# Recognition of a glutamine amidotransferase domain-containing protein by a minibinder

The target is a glutamine amidotransferase domain-containing protein from Bacteroidota.

Target sequence: MQKRILIINNGTHFIDDLMKSLSQYQVEIKDFQTVELGDIEGFDSVILSGGGTLGEVADNAALYQNEIKIVRESKVPIFGICEGFQVIGKAFDSVFQVFEFYRQGVKSVRVLLDDPIFRGIKNLELRVFEYHHIAIEHLGEELKSLAVSEDGIEVMKHKDRLIYASQFHPEELQDGNDGHIILNNFLSMI

Starting binder sequence: NIEDEIRRKAADGSLSLAEFLEALKDSDEFMKGMLKAFRYLGVENFDPDDPDGNEKLLRWAEDNPDEKINLEVLGAEAIFIERRDRRERQQ

Folding the sequences together gives this model.
């Protein structure tokens, strides 16, 4: 049976790239403001997209209350991308700092804690595409960092649940982006 | 020298976390930076201001020999946090 993936769309500009990354799965998309916990029934995994155009969870958690509830209470595997990374961070009581200027472009991310999510990564280092201005200042106790860059925590997981997240965009398909390896490894765990 | 050898062994993976910490445990600055890095990175939630914090960290490392931490990355974070905090104290 083909695995079923629910995308909770936070308003990403990369929805087409994300859909291409999931081409071998049965995929449905729901808007972050209207999605409810019951909507995830029957799915094998949930992916939280990038976004933030209506506001970012770091400054306006109320916009993401449905998604936060799903993250806290769901039993399914979850992967968060960029804004979705921040939603997961918020759901588990992380505190954020906001940079004056956006961090963008290709950068190097180094593995702190080896994990199955990094299978196939050479030299414990990834080159990734970033576009964000928010970083974790204080990580919630149920989360742990797996990889970092000079701008802070880049890959994290929940200590007890199959929940992973990346601050970078693994779905971005340009050459030299190792981020797709992370997403593919997550999908192999579901 | 000894510090350079310790850093080289940490970088090539020939030291355990317990061995790494034992080698540098007499540096209060290094140990405080390590407590802060552990908390920041979510590895273990140590209190950097706990008077018993260094002993707790050393014991944790002995009790968790299978925790595979990239010591080069961990050390870099500890140094970064301490340099930032030193600048803030000097302002």

All structures and binding effects described here are predictions, not measurements.

## 1. L74Y

The L74Y mutant is a poorer predicted binder than the starting design, which remains the template. Neither leucine nor the larger tyrosine at this helix 5 position yields a reliable placement on the target, so contacts cannot explain the difference.

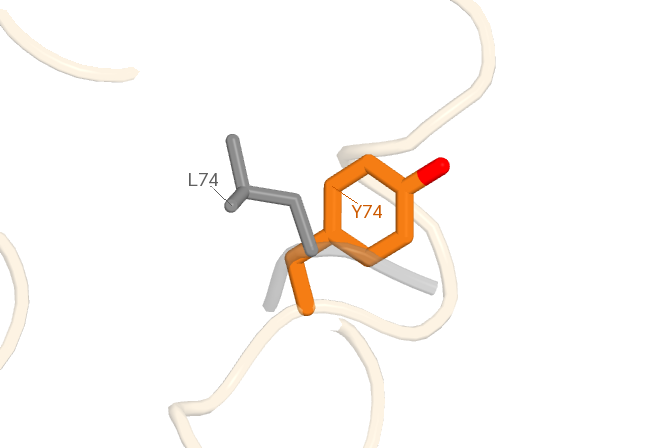
L74Y, with the old binder laid onto the new pose, the old side chain gray and the new one orange; target residues, blue in other close-ups, are too distant to appear. Only one of the repeated predictions is pictured each time, with dashes for its possible hydrogen bonds; the discussion ignores those that don't recur across predictions.

## 2. E67I

E67I is predicted to boost binding greatly, and the mutant becomes the template. With glutamate at this loop position the binder has no well-defined binding mode; with isoleucine it settles into place, and I67 rests against target L113. Replacing a charge with a hydrocarbon side chain probably lets the loop cover that leucine without the cost of stripping water from a carboxylate.

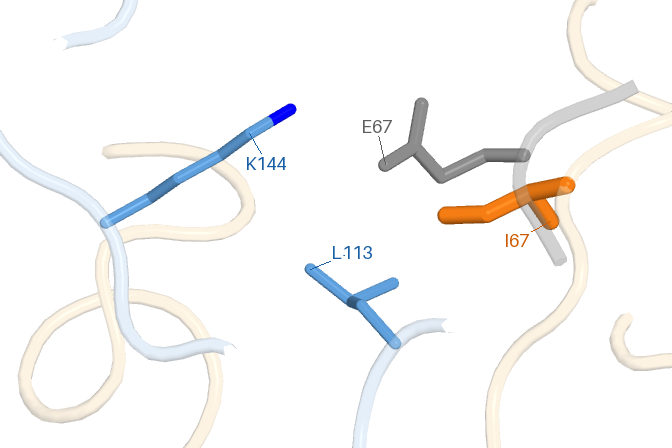
E67I, shown with target L113 and K144.

## 3. A76D

Predicted affinity is far lower with A76D. The template's A76, in helix 5, has no persistent contact with the target, yet aspartate here leaves the docking uncertain. The cause may be indirect: aspartate favors helices much less than alanine does, and adds a charge that needs solvation.

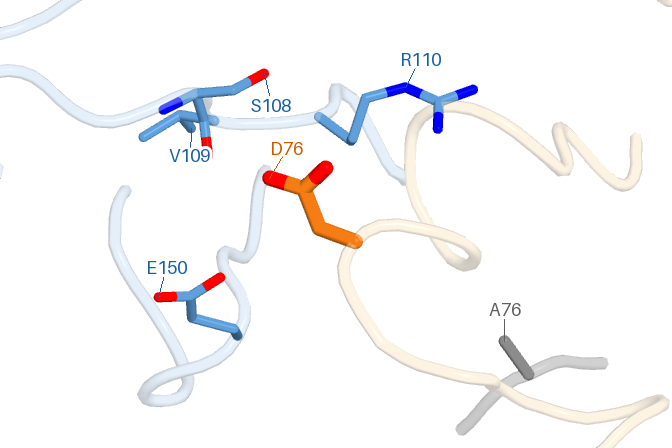
A76D laid onto the template's pose, with target S108, V109, R110 and E150.

## 4. L41W

L41W is predicted to diminish binding. Binder L41, in helix 3, lies against target L112 and S145 and shares a main-chain hydrogen bond with S145. Tryptophan keeps these interactions and also reaches target V148 and I153, so lost contacts are not the explanation. The bulky indole may simply fit less comfortably than leucine.

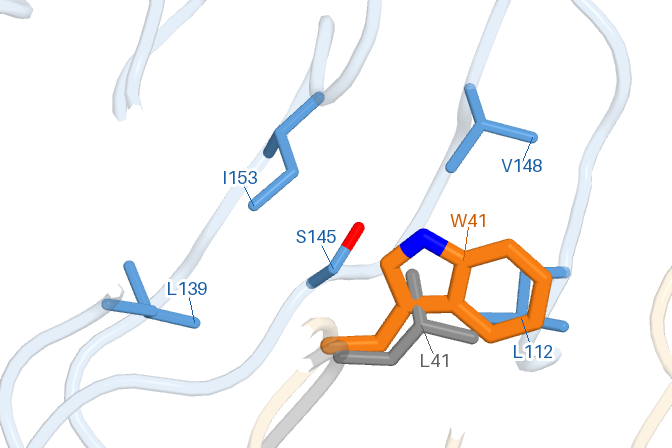
L41W among target L112, L139, S145, V148 and I153.

## 5. Y40R

With Y40R, predicted affinity is essentially unchanged, and the template keeps its tyrosine. Y40, in helix 3, leans on target I153. Arginine instead lies along target E137 and H138, hydrogen-bonds to the E137 backbone and makes a main-chain hydrogen bond with target L139. Binder L41 now touches target I153, and binder R84 forms a salt bridge with target E137. The new arrangement appears to compensate for the old without surpassing it.

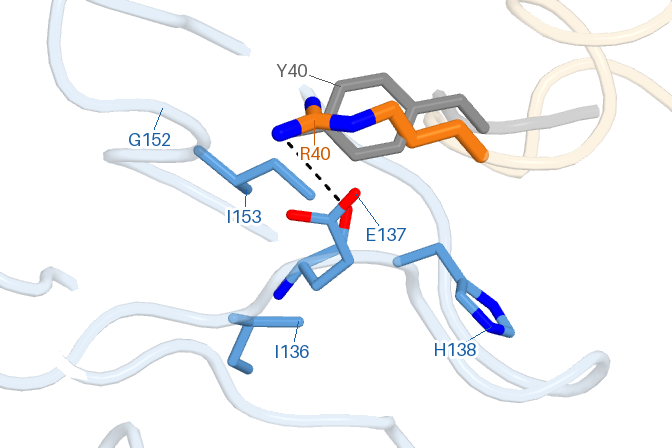
Y40R beside target I136, E137, H138, G152 and I153.

## 6. Y40L

The Y40L mutant is a far poorer predicted binder. Whereas tyrosine meets target I153, the leucine mutant cannot be placed with confidence. Hydrophobicity alone seems insufficient here: leucine lacks tyrosine's reach, flat ring and polar tip.

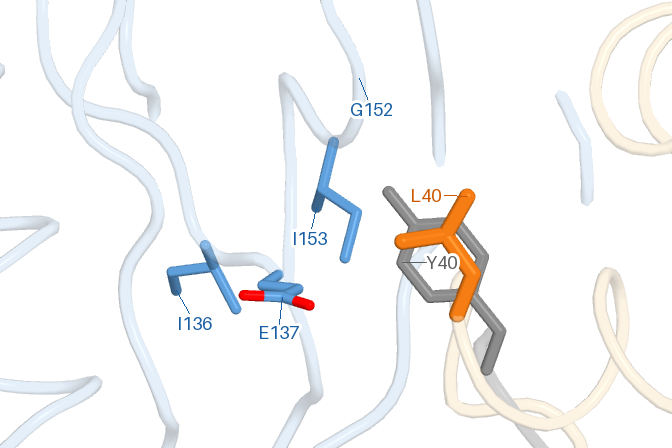
Y40L with target I136, E137, G152 and I153.

## 7. Y40F

Y40F lowers predicted affinity. Phenylalanine preserves both the aromatic ring and the contact with target I153, removing only the hydroxyl. This suggests that the polar tip is useful, although no hydrogen bond from it to the target is seen.

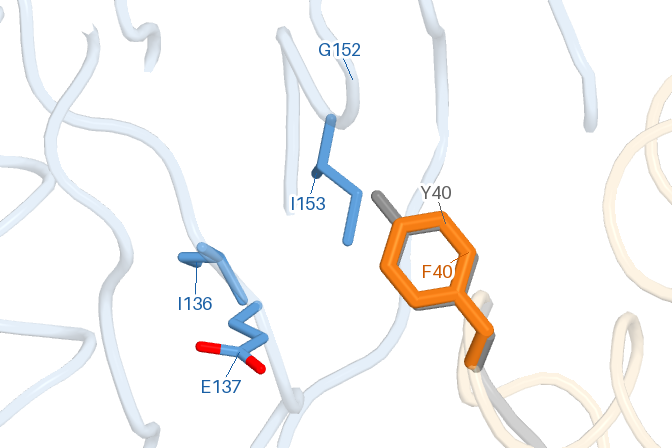
Y40F near target I136, E137, G152 and I153.

## 8. N70I

N70I is predicted to diminish binding sharply. In the template, loop residue N70 hydrogen-bonds to the backbone of target V111, and both touches target L112 and pairs with its main chain. Isoleucine's side chain cannot form hydrogen bonds, and the mutant has no dependable docking geometry. Asparagine probably holds the loop in register with the target backbone.

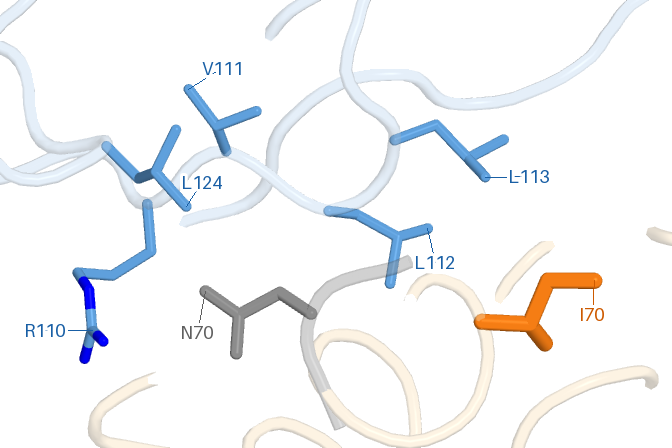
N70I laid onto the template's pose, with target R110, V111, L112, L113 and L124.

## 9. V43L

Predicted affinity is far higher with V43L, which joins E67I in the template. Valine in this binder loop only grazes target L112 and L113, whereas leucine sits against L113. Its extra reach likely closes a gap in the nonpolar cluster that binder I67 and I69 form around the same target residue.

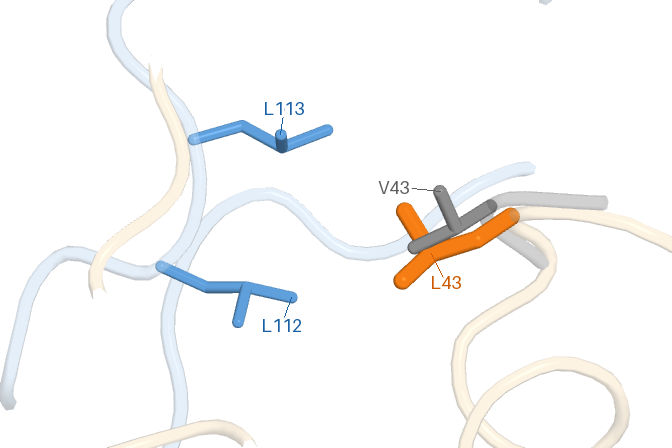
V43L with target L112 and L113.

## 10. K68R

K68R makes a much poorer predicted binder. Loop residue K68 lies against target D114, and their main chains are hydrogen-bonded. Arginine retains that bond and exchanges the packing for a salt bridge with D114. These contacts do not explain so large a loss, but they show that a new ion pair need not improve a design.

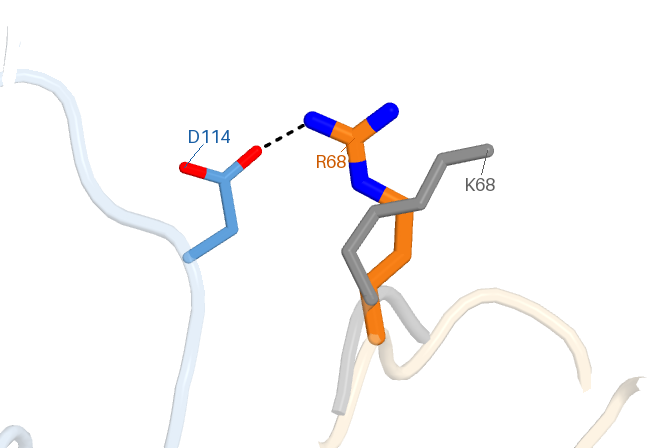
K68R beside target D114.

## 11. V73N

With V73N, predicted affinity is much lower. From helix 5, V73 nestles against target R110 and L112; with asparagine the binder's position becomes uncertain. The two side chains are similar in size, so the likely problem is a polar amide where the target offers a leucine and the aliphatic stem of an arginine.

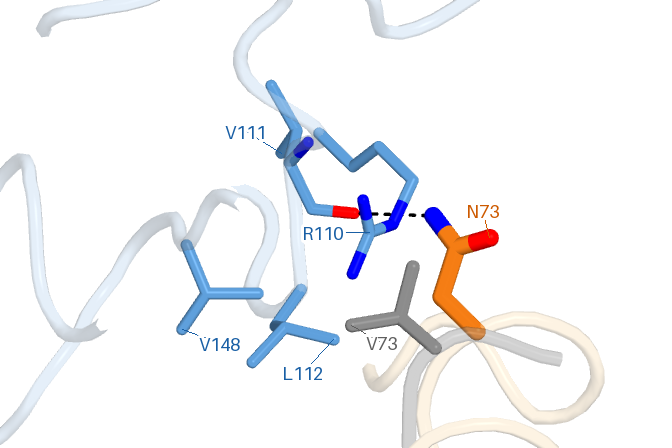
V73N among target R110, V111, L112 and V148.

## 12. I69N

The I69N mutation is predicted to diminish binding severely. Loop residue I69 spans target L112 and L113, and no convincing complex emerges once asparagine replaces it. An amide is presumably a poor partner for two leucine side chains, which cannot replace its hydrogen bonds to water.

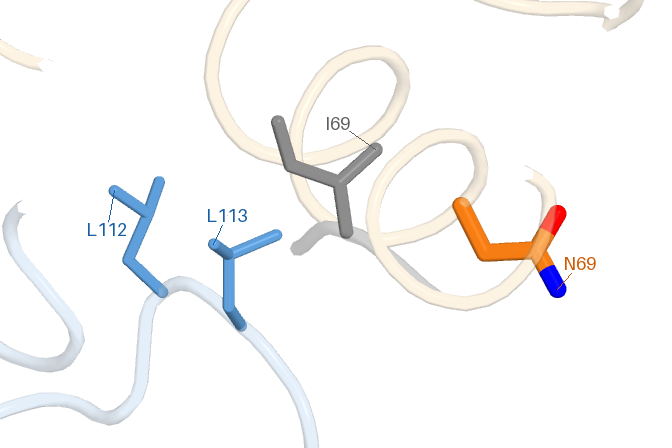
I69N laid onto the template's pose, with target L112 and L113.

## 13. E82M

The E82M mutant is a better predicted binder and becomes the template. Neither glutamate nor methionine at this helix 5 position keeps a steady contact with the target, although the backbone of binder L41 gains another hydrogen bond to target S145. The benefit seems indirect, perhaps arising from altered packing or charge within the binder.

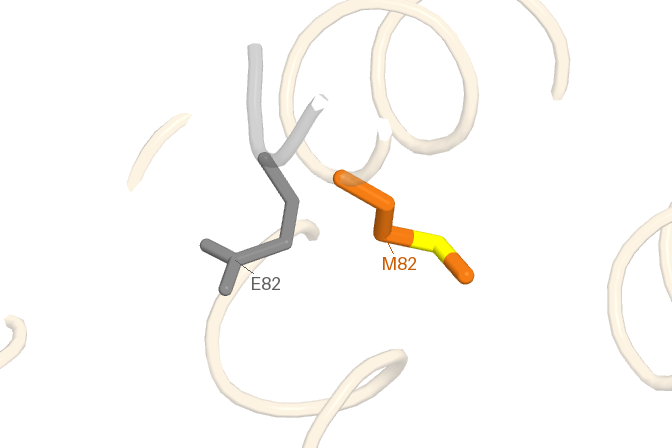
E82M, with no target residue close enough to be drawn.

## 14. E72D

E72D leaves predicted affinity about the same and is not carried forward. E72, in helix 5, forms a salt bridge with target R110, which the shorter aspartate only brushes. The ion pair therefore appears to contribute little, as is common when water competes for both charges.

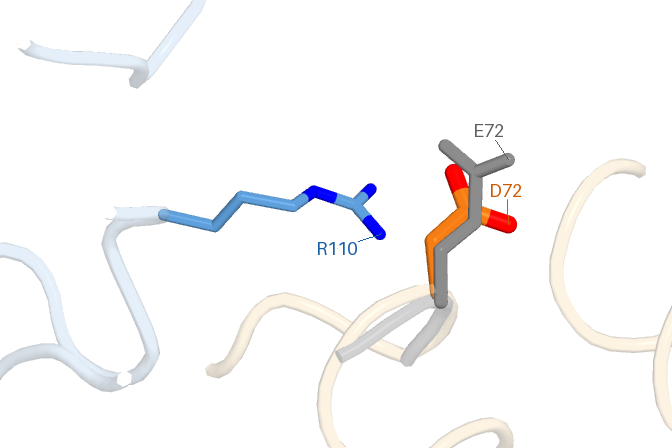
E72D next to target R110.

## 15. G42R

Predicted affinity falls steeply with G42R. The backbone of loop residue G42 hydrogen-bonds to target K159. Arginine gives this up, bonding instead to the backbone of target L139 and lying across L139 and E141, while binder N45 loses its hydrogen bond to target E141. Glycine's small size and conformational freedom may be what allow the loop to make its original bonds.

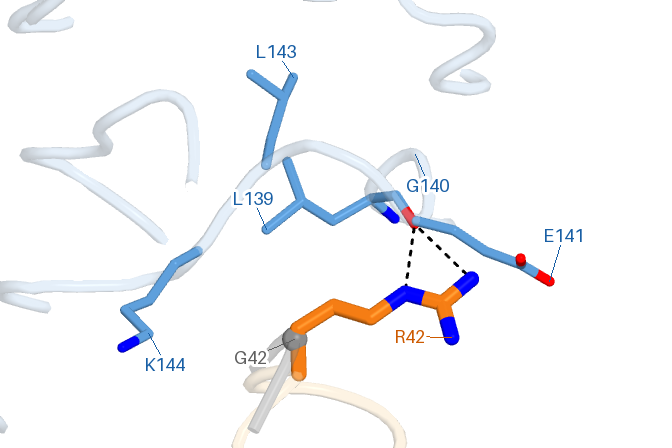
G42R with target L139, G140, E141, L143 and K144.

## 16. Y40I

Y40I yields a far poorer predicted binder. Isoleucine trades tyrosine's contact with target I153 for one with target H138 and a main-chain hydrogen bond with target L139. Binder L43 shifts from target L113 to L112, binder I69 also leaves L113, and binder L41 loses its extra bond to target S145. Binder N45 gains packing against target E141. The short, branched side chain seems to reseat the binder at the expense of the cluster around L113.

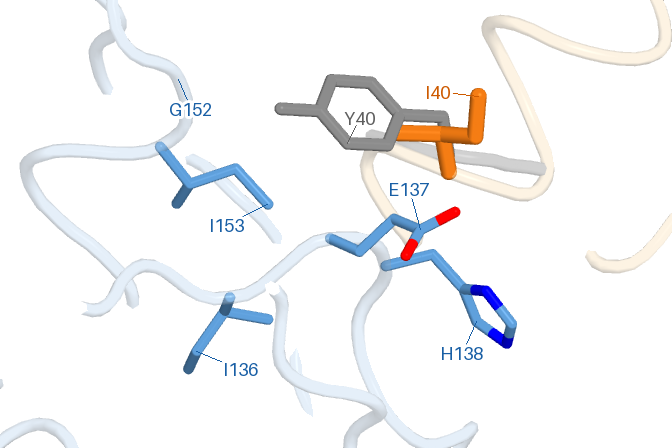
Y40I beside target I136, E137, H138, G152 and I153.

## What the target asks of a binder

The best design of the series is V43L/E67I/E82M, a far better predicted binder than the start, with a confidently modelled interface.

Final sequence: NIEDEIRRKAADGSLSLAEFLEALKDSDEFMKGMLKAFRYLGLENFDPDDPDGNEKLLRWAEDNPDIKINLEVLGAEAIFIMRRDRRERQQ

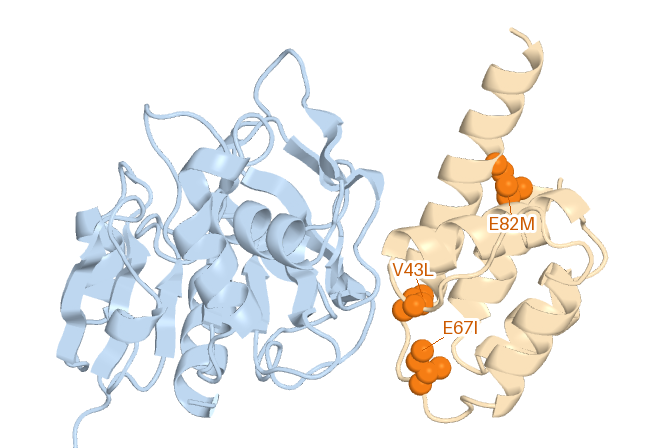
The final complex, with the target pale blue, the binder pale orange and the V43L/E67I/E82M side chains as orange spheres.

Above all, the predictions favor aliphatic cover for target L112 and L113. Binder L41, I69 and V73 meet L112, while L43, I67 and I69 gather around L113. Both large gains add packing against L113.

Hydrogen bonds involving backbone atoms surround this core: binder L41 bonds with target S145, G42 with K159, K68 with D114, and N70 with V111 and L112. Among the residues compared, the predictions prefer leucine at binder position 41, glycine at 42, lysine at 68 and asparagine at 70.

Position 40 does best with a long, polar-tipped side chain, tyrosine or arginine; phenylalanine is poorer, and leucine and isoleucine are far poorer. Position 72 accepts either acidic residue. Away from direct contact, alanine is favored over aspartate at 76, methionine over glutamate at 82 and, less certainly, leucine over tyrosine at 74.

The predictions disfavor polar replacements in the nonpolar core, added bulk at 41 or 42, and loss of the amide at 70. Extra contacts or a new salt bridge do not by themselves mean higher predicted affinity.